The target was a DUF3617 family protein from Duganella, whose residues appear without a prefix: MFIKRLMFASLIVSPMLVSAATVQCPAFIPASAIQLSDTQAGWVPYVASPLYLHAAAPMSGPPEMKGDLADFKESRSKKEWSYTYALEGTFPQGKWLQCTYGERNQVTLSRRLPDDTQECKFTYRKGAKAGQHDITTLCR

The starting binder was an antibody Fv, numbered sequentially along its heavy (H:) and light (L:) chains: VH: EVTLKESGPALVKPTQTLTLTCTFSGFPLIFFYVGVGWIRQPPGKALEWLANIYGSGRKYYNPSLKNRLTISKDTSKNQVVLTMTNMDPVDTATYYCARVVFYFFTVWGQGTMVTVSS VL: DIQMTQSPSSLSASVGDRVTITCLASEDVDLFLAWYQQKPGKAPKLLIYAVDDLASGVPSRFSGSGSGTDYTLTISSLQPEDFATYYCQQALDIPDTFGGGTKVEIK

The predicted pose of the binder on its target:
Amino acid sequence: MFIKRLMFASLIVSPMLVSAATVQCPAFIPASAIQLSDTQAGWVPYVASPLYLHAAAPMSGPPEMKGDLADFKESRSKKEWSYTYALEGTFPQGKWLQCTYGERNQVTLSRRLPDDTQECKFTYRKGAKAGQHDITTLCR
Amino acid sequence: EVTLKESGPALVKPTQTLTLTCTFSGFPLIFFYVGVGWIRQPPGKALEWLANIYGSGRKYYNPSLKNRLTISKDTSKNQVVLTMTNMDPVDTATYYCARVVFYFFTVWGQGTMVTVSS
Amino acid sequence: DIQMTQSPSSLSASVGDRVTITCLASEDVDLFLAWYQQKPGKAPKLLIYAVDDLASGVPSRFSGSGSGTDYTLTISSLQPEDFATYYCQQALDIPDTFGGGTKVEIK
């Protein structure tokens, strides 16, 4: 009695082969995602526009610790500039990616990176709007 | 509203050290891409860049002057300090501090005139 | 050091004229180019950064263009408040350097 297995000729295309980069900053924060709490009585809040990605950097610990890293390699070249951070060793509060939105540093989004992250490179290009940047993050 | 204001002596004798303070408000000096720079302008002449300091503490100096310049910050006071040693009459200029975002000077102080004379 | 050469050094124009100021870099400065306006007795004000990005609050009559070594600031319709000296700045390489300025006179 032969049970032929159905061949899914499918393509277990392994997208994991492509990911040298693990995480990217969201390109913008939609206006609908920005909520003002604890507004004064009788006032109606309204957020008129999204916030666009402006900067990205790794951090020592979550955003409230303000663990900015000062040591990086900087490069400027044709239509791009980049910052490369060495992240070797143990960070007691973890290694975090911080994404900064708006030209006035209004809002950040942060998420934890893998604890074994050794390096992150952030490559900037001009975005569609003034002060907006397209940022490619490469962590390994 | 972002503002910067320069303060320091209006008159300095040759060989003395100039110390200028930039007091700023309306932005935090904590991000690696936001800084305060110093630029001077001799009377009737072009602007000359002196130094930048960023929120990360990273510093950049004009190489022609780097042996004479020191830049520092006190983020608790919203201040940046420039020190320039061995002043000479050719250093007579209006000195500006300005907020820098990445590489460009986005908001300038009103400037302070420094005269170097006996 | 990267040298920035502006031309003309001065010009006179009437209200409503199209004004063009040029900045020539001694080497390719790519996107690392800005323009500043300075009125007499005042601090410089950023107009244009990254070649063609308008700074916040700057009127749309100001525009920047160029590539390589050649860059241009354009005022599409000159206004009385545009009487000033204009400077270009490169930020590709340390030291940052400024052009010698272009004085725009209304008349």

All structures and binding effects described here were predicted by computation, not measured.

In the first round, predicted binding fell after the paired swaps H:Y33A and L:D30E. In CDR-H1, H:Y33 had rested against H54, A55 and N105 and hydrogen-bonded to N105, whereas alanine made no lasting contact. In CDR-L1, glutamate still touched K78 but lost the aspartate's salt bridge and backbone hydrogen bond with K79. Either loss could have mattered, and the starting design remained the current lead.

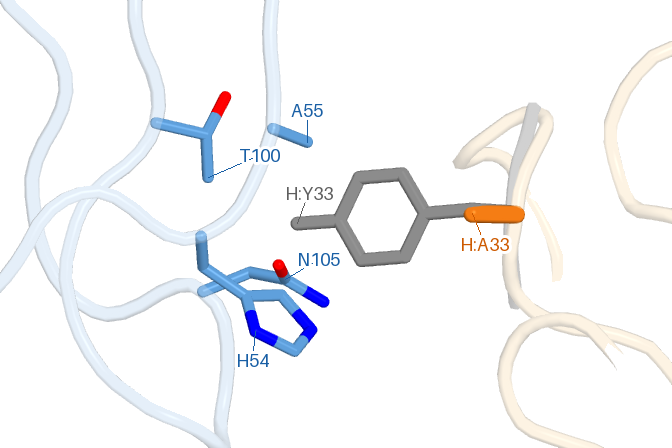
H:Y33A beside H54, A55, T100 and N105, with the old side chain gray, the new one orange and target residues blue. The close-ups each come from a single predicted structure, whose polar contacts are dashed; the description keeps to bonds found in a majority of the models.

The H:F31Y mutant was classed as neutral for predicted affinity and was set aside. Both rings lay against N105 from this CDR-H1 position, and the added hydroxyl found no bonding partner on the target.

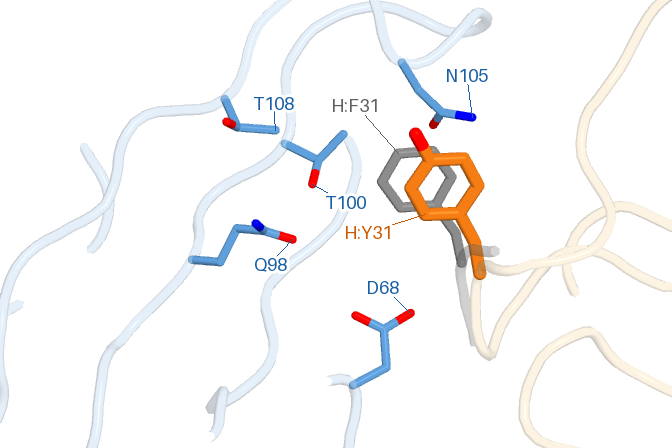
H:F31Y with D68, Q98, T100, N105 and T108.

The L:L31I variant was predicted to bind better and became the current lead. Leucine and isoleucine in CDR-L1 both contacted K79, W81 and K126. Branching closer to the backbone may have altered the fit, but the contacts themselves did not explain the gain.

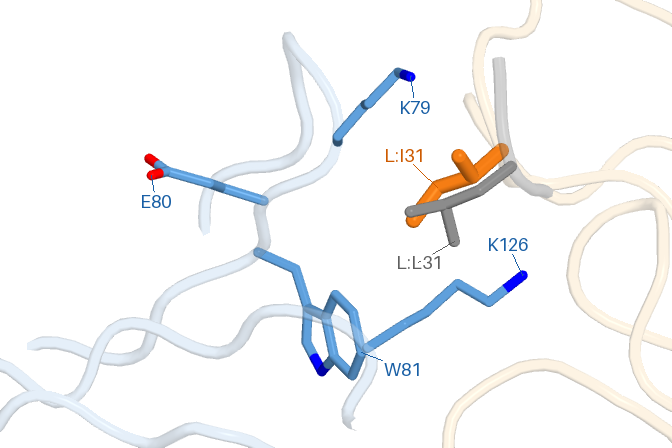
L:L31I among K79, E80, W81 and K126.

Modelling H:R58M suggested poorer binding than the current lead. The CDR-H2 arginine had both leaned on F72 and hydrogen-bonded to its backbone. Methionine preserved the packing but has no side-chain donor, so the missing bond was the likely cost.

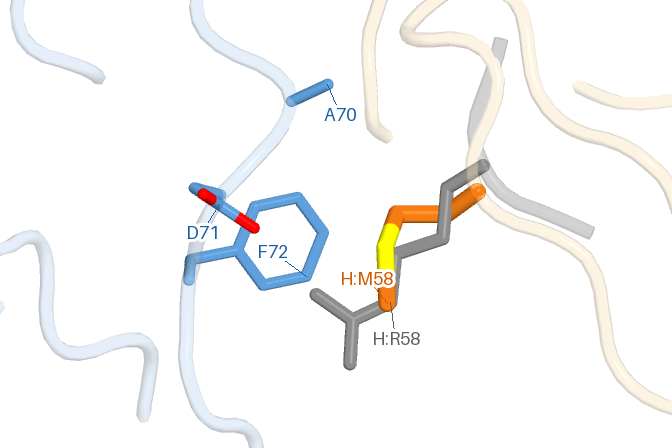
H:R58M near A70, D71 and F72.

Computed binding declined after H:F32V and L:L92Q were made together. In CDR-H1, H:F32 had spanned A57, F72 and Y83, while the smaller valine reached only F72. In CDR-L3, glutamine gave up most of the leucine's contact with R76. Nearby, H:F102 lost H54 and H:Y103 lost its hydrogen bond to Y83, although both picked up other contacts. Reduced packing at either edited site was a plausible cause.

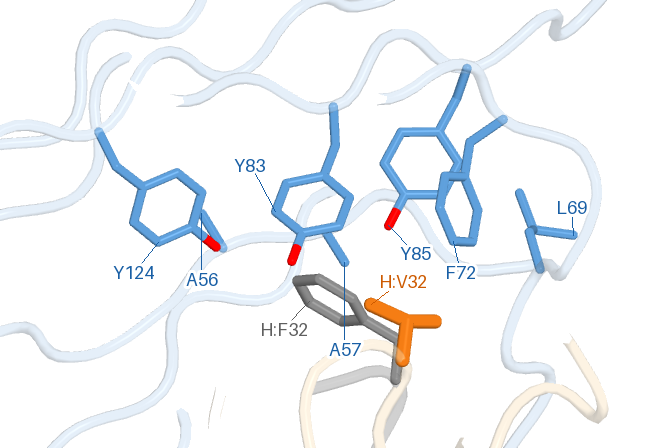
H:F32V facing A56, A57, L69, F72, Y83, Y85 and Y124.

The double mutant H:V34Y with H:V101N was predicted to be affinity-reducing. The valines, in CDR-H1 and CDR-H3, had only grazed N105 and H54, respectively. Tyrosine now lay against N105 and bonded to the E103 backbone, and asparagine bonded to H54. These gains did not account for the result; burying polar groups or crowding the loops may have outweighed them.

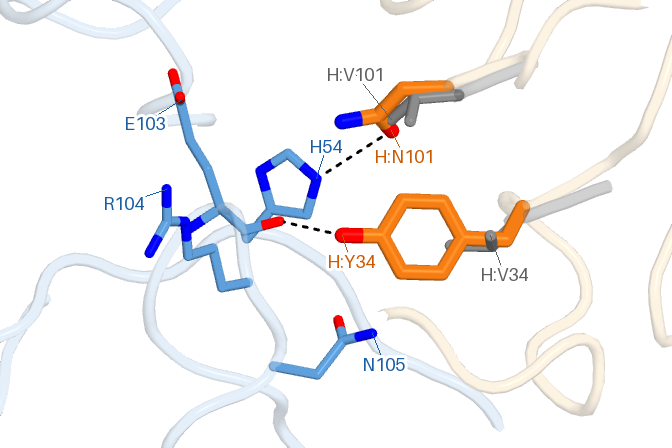
H:V34Y and H:V101N with H54, E103, R104 and N105.

The L:D53L variant was dropped, with far worse predicted binding. The CDR-L2 aspartate had formed a salt bridge with K126 and touched A130. The variant could not be placed reliably on the target, so its contacts were unknown, but removing a charge partner of K126 offered a reasonable explanation.

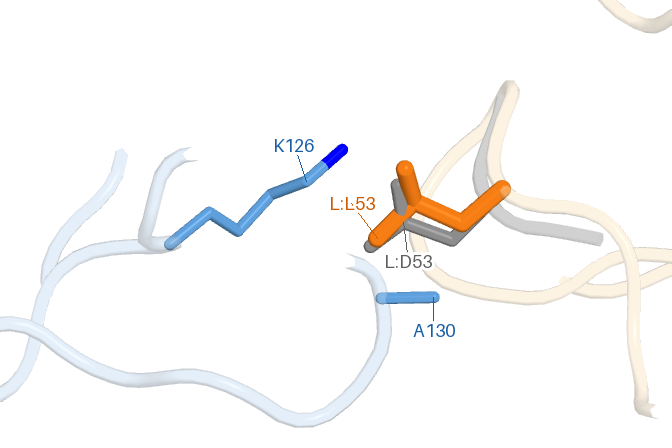
L:D53L laid onto the earlier design's pose, beside K126 and A130.

Calculations on L:D30N pointed to weaker binding. In the current lead, aspartate contacted K78 and K79 and hydrogen-bonded to the K79 backbone. Asparagine bonded to the K78 backbone instead and let go of K79. Because the two side chains are similar in size, the result suggested that negative charge mattered beside these lysines.

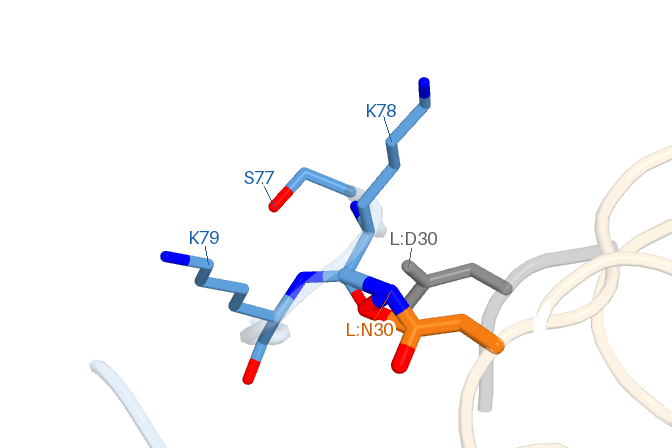
L:D30N alongside S77, K78 and K79.

Predicted binding was also reduced after L:D30E alone. Glutamate retained the charge and the contact with K78, but no longer engaged K79. Together with the previous round, this implied that the site needed the short reach of aspartate as well as its charge.

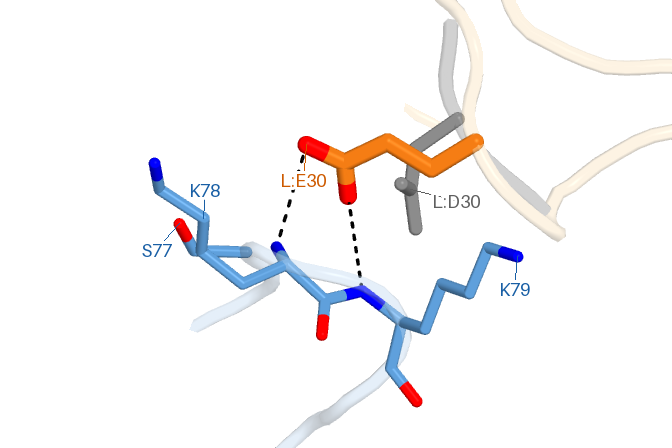
L:D30E alongside S77, K78 and K79.

The H:F102I mutant was computed to be strongly affinity-reducing. The CDR-H3 phenylalanine had nestled among H54, Y83, Y124 and H133, whereas isoleucine touched only W81. The bond from H:Y103 to Y83 and the contact between L:D53 and A130 also disappeared. A branched aliphatic group apparently could not replace a flat ring in this aromatic pocket.

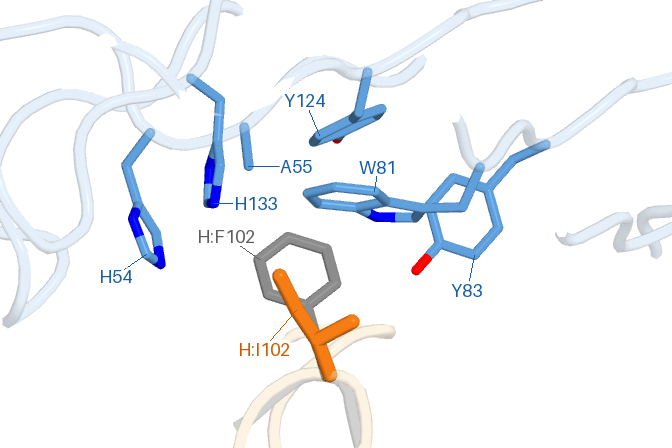
H:F102I among H54, A55, W81, Y83, Y124 and H133.

The variant combining H:F32G and L:Y49M was predicted to bind far worse and was discarded. Glycine left only a trace of the ring's contact with F72 and none with A57 or Y83. In the light-chain framework, methionine lost the tyrosine's hydrogen bond to the G131 backbone. The effects seemed to spread, since H:Y33 lost packing against H54 and N105 and H:Y60 lost its bond to E74. The two swaps' contributions could not be separated.

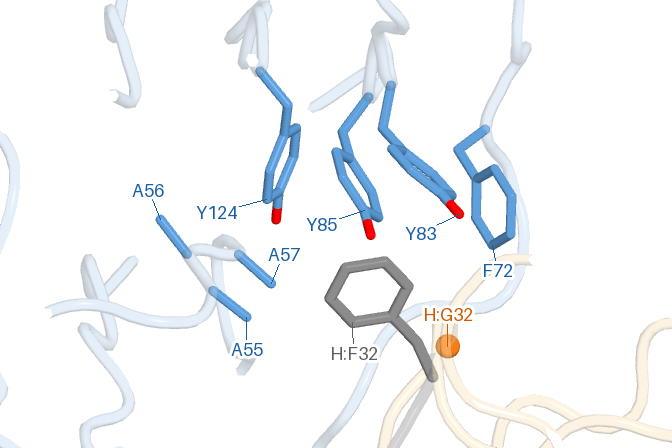
H:F32G facing A55, A56, A57, F72, Y83, Y85 and Y124.

Modelling H:F102L with L:L92Y indicated much poorer binding. Leucine merely brushed the aromatic pocket that H:F102 had filled, and L:I31 lost contact with K79. The new tyrosine stayed against R76 and added a hydrogen bond to it through its own backbone. The earlier isoleucine result made loss of the H:F102 ring the likelier cause.

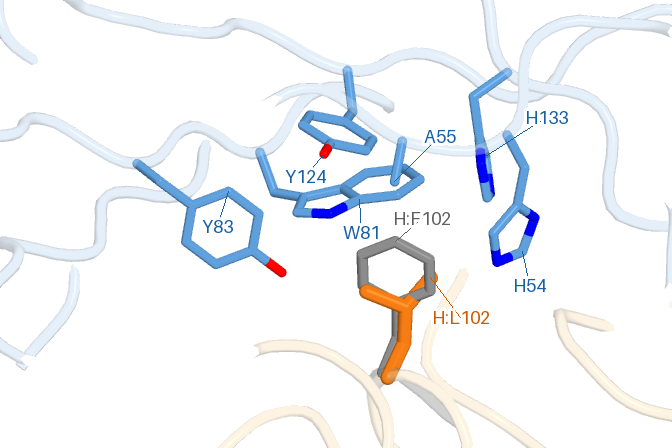
H:F102L among H54, A55, W81, Y83, Y124 and H133.

Expected binding was about unchanged after H:F31Y and L:F32W, and the current lead stood. H:Y31 again touched N105. In CDR-L1, tryptophan kept the phenylalanine's contacts with R76 and W81 and bonded to the backbones of S77 and K78, while L:D28 gained a salt bridge to K78. Losses may have offset these gains: L:D30 no longer bonded to K79, L:I31 no longer touched it, and H:Y33 lost packing against N105.

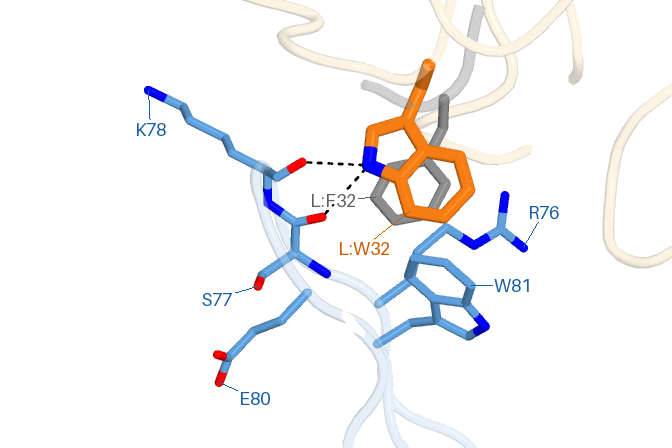
L:F32W with R76, S77, K78, E80 and W81.

The H:Y103F mutant was predicted to be affinity-enhancing and became the current lead, with L:L31I retained. This CDR-H3 ring still lay against R76 and W81 but gave up its hydrogen bond to Y83. The hydroxyl may have cost more to remove from water than that bond repaid.

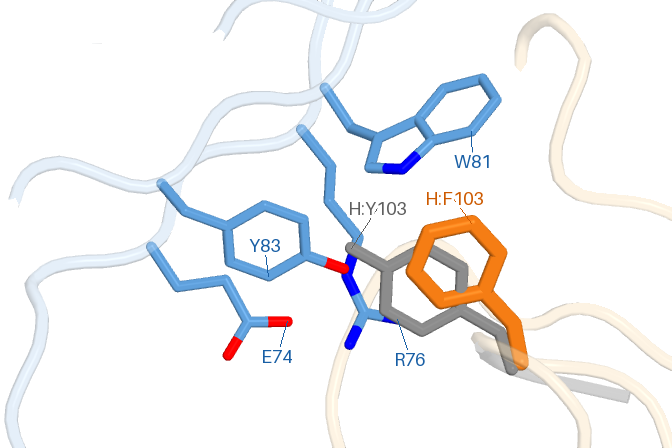
H:Y103F beside E74, R76, W81 and Y83.

The variant adding H:Y33F and L:L92Y was computed to bind better still and took over as the current lead. H:F33 lost the hydrogen bond to N105 but kept the packing against H54, A55 and N105, and also reached T100. L:Y92 again added a backbone hydrogen bond to R76. Elsewhere, H:F31 met T100 and H:R58 formed a salt bridge with E74. Neither swap was tested alone, so the credit belonged to the pair.

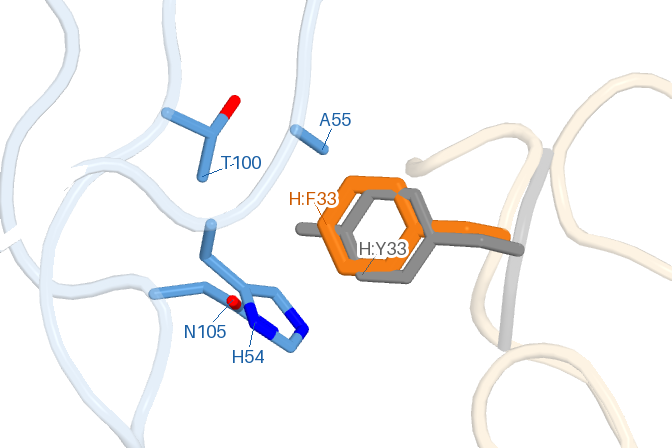
H:Y33F beside H54, A55, T100 and N105.

Calculations on H:V34G with L:F32W suggested far weaker binding. Glycine lost only the valine's marginal contact with N105, and tryptophan touched R76 and W81 as phenylalanine had, without its earlier hydrogen bonds. The contacts did not explain so large a fall. Glycine may have loosened CDR-H1, although this round did not isolate that effect.

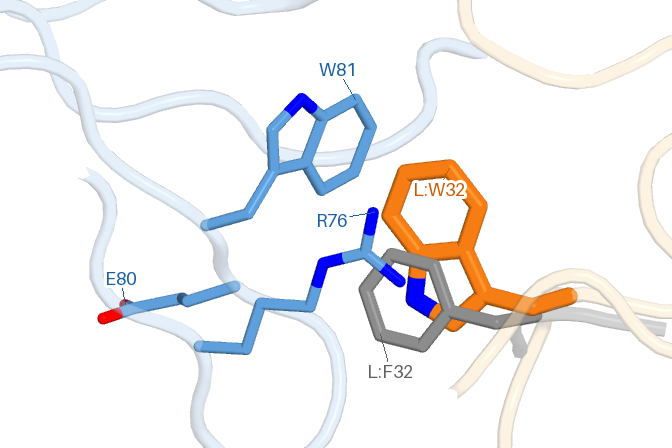
L:F32W with R76, E80 and W81.

Predicted binding stayed about the same after the reversion L:I31L, so isoleucine was retained. Both residues again contacted K79, W81 and K126. The earlier advantage of isoleucine may therefore have depended on the surrounding sequence.

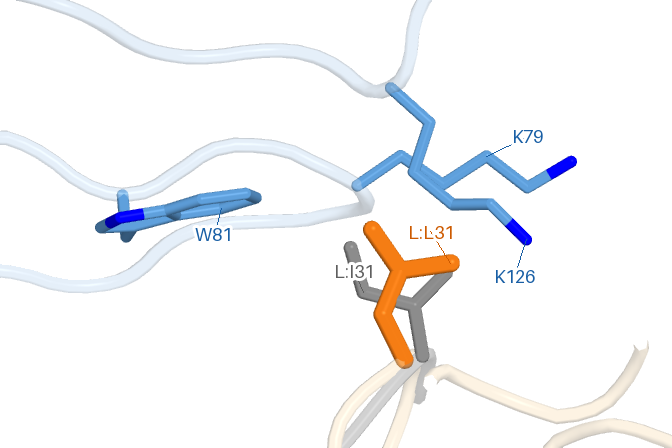
L:I31L among K79, W81 and K126.

The best design overall carried H:Y33F, H:Y103F, L:L31I and L:L92Y, had a confidently modelled interface, and was predicted to bind far better than the start: VH: EVTLKESGPALVKPTQTLTLTCTFSGFPLIFFFVGVGWIRQPPGKALEWLANIYGSGRKYYNPSLKNRLTISKDTSKNQVVLTMTNMDPVDTATYYCARVVFFFFTVWGQGTMVTVSS VL: DIQMTQSPSSLSASVGDRVTITCLASEDVDIFLAWYQQKPGKAPKLLIYAVDDLASGVPSRFSGSGSGTDYTLTISSLQPEDFATYYCQQAYDIPDTFGGGTKVEIK

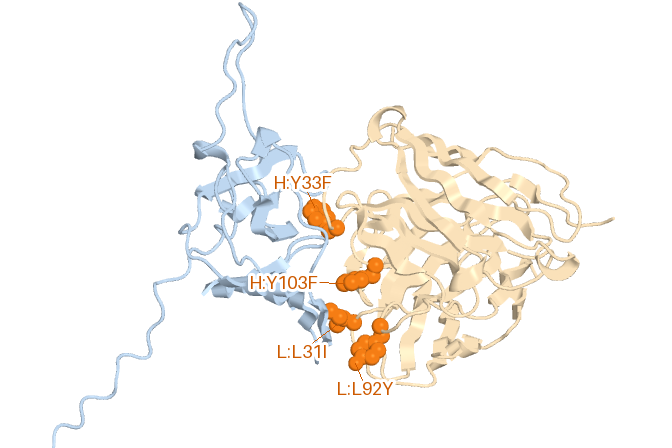
The whole final complex, with the target pale blue, the binder pale orange and side chains that differ from the start as orange spheres.

Overall, the predictions favored a binder with an aromatic core flanked by charged contacts. The clearest requirement in the core was the H:F102 ring among H54, Y83, Y124 and H133. The favored arrangement also placed H:F32 against A57, F72 and Y83, H:F33 against H54, A55, T100 and N105, and H:F103 and L:F32 against R76 and W81. Phenylalanine was preferred to tyrosine at H:103, while H:F33 and L:Y92 were supported only as a pair. Either isoleucine or leucine served at L:31 in the final sequence.

Around that core, the predictions favored aspartate at L:30 beside K78 and K79, aspartate at L:53 joining L:D52 at K126, and arginine at H:58 to bond to the F72 backbone. They disfavored replacing core rings with aliphatic or tiny residues, neutralizing L:D30 or L:D53, and lengthening L:D30. Both variants that altered H:V34 also fared worse, though each carried a second swap. Extra hydrogen bonds alone were not a dependable route to better predicted binding.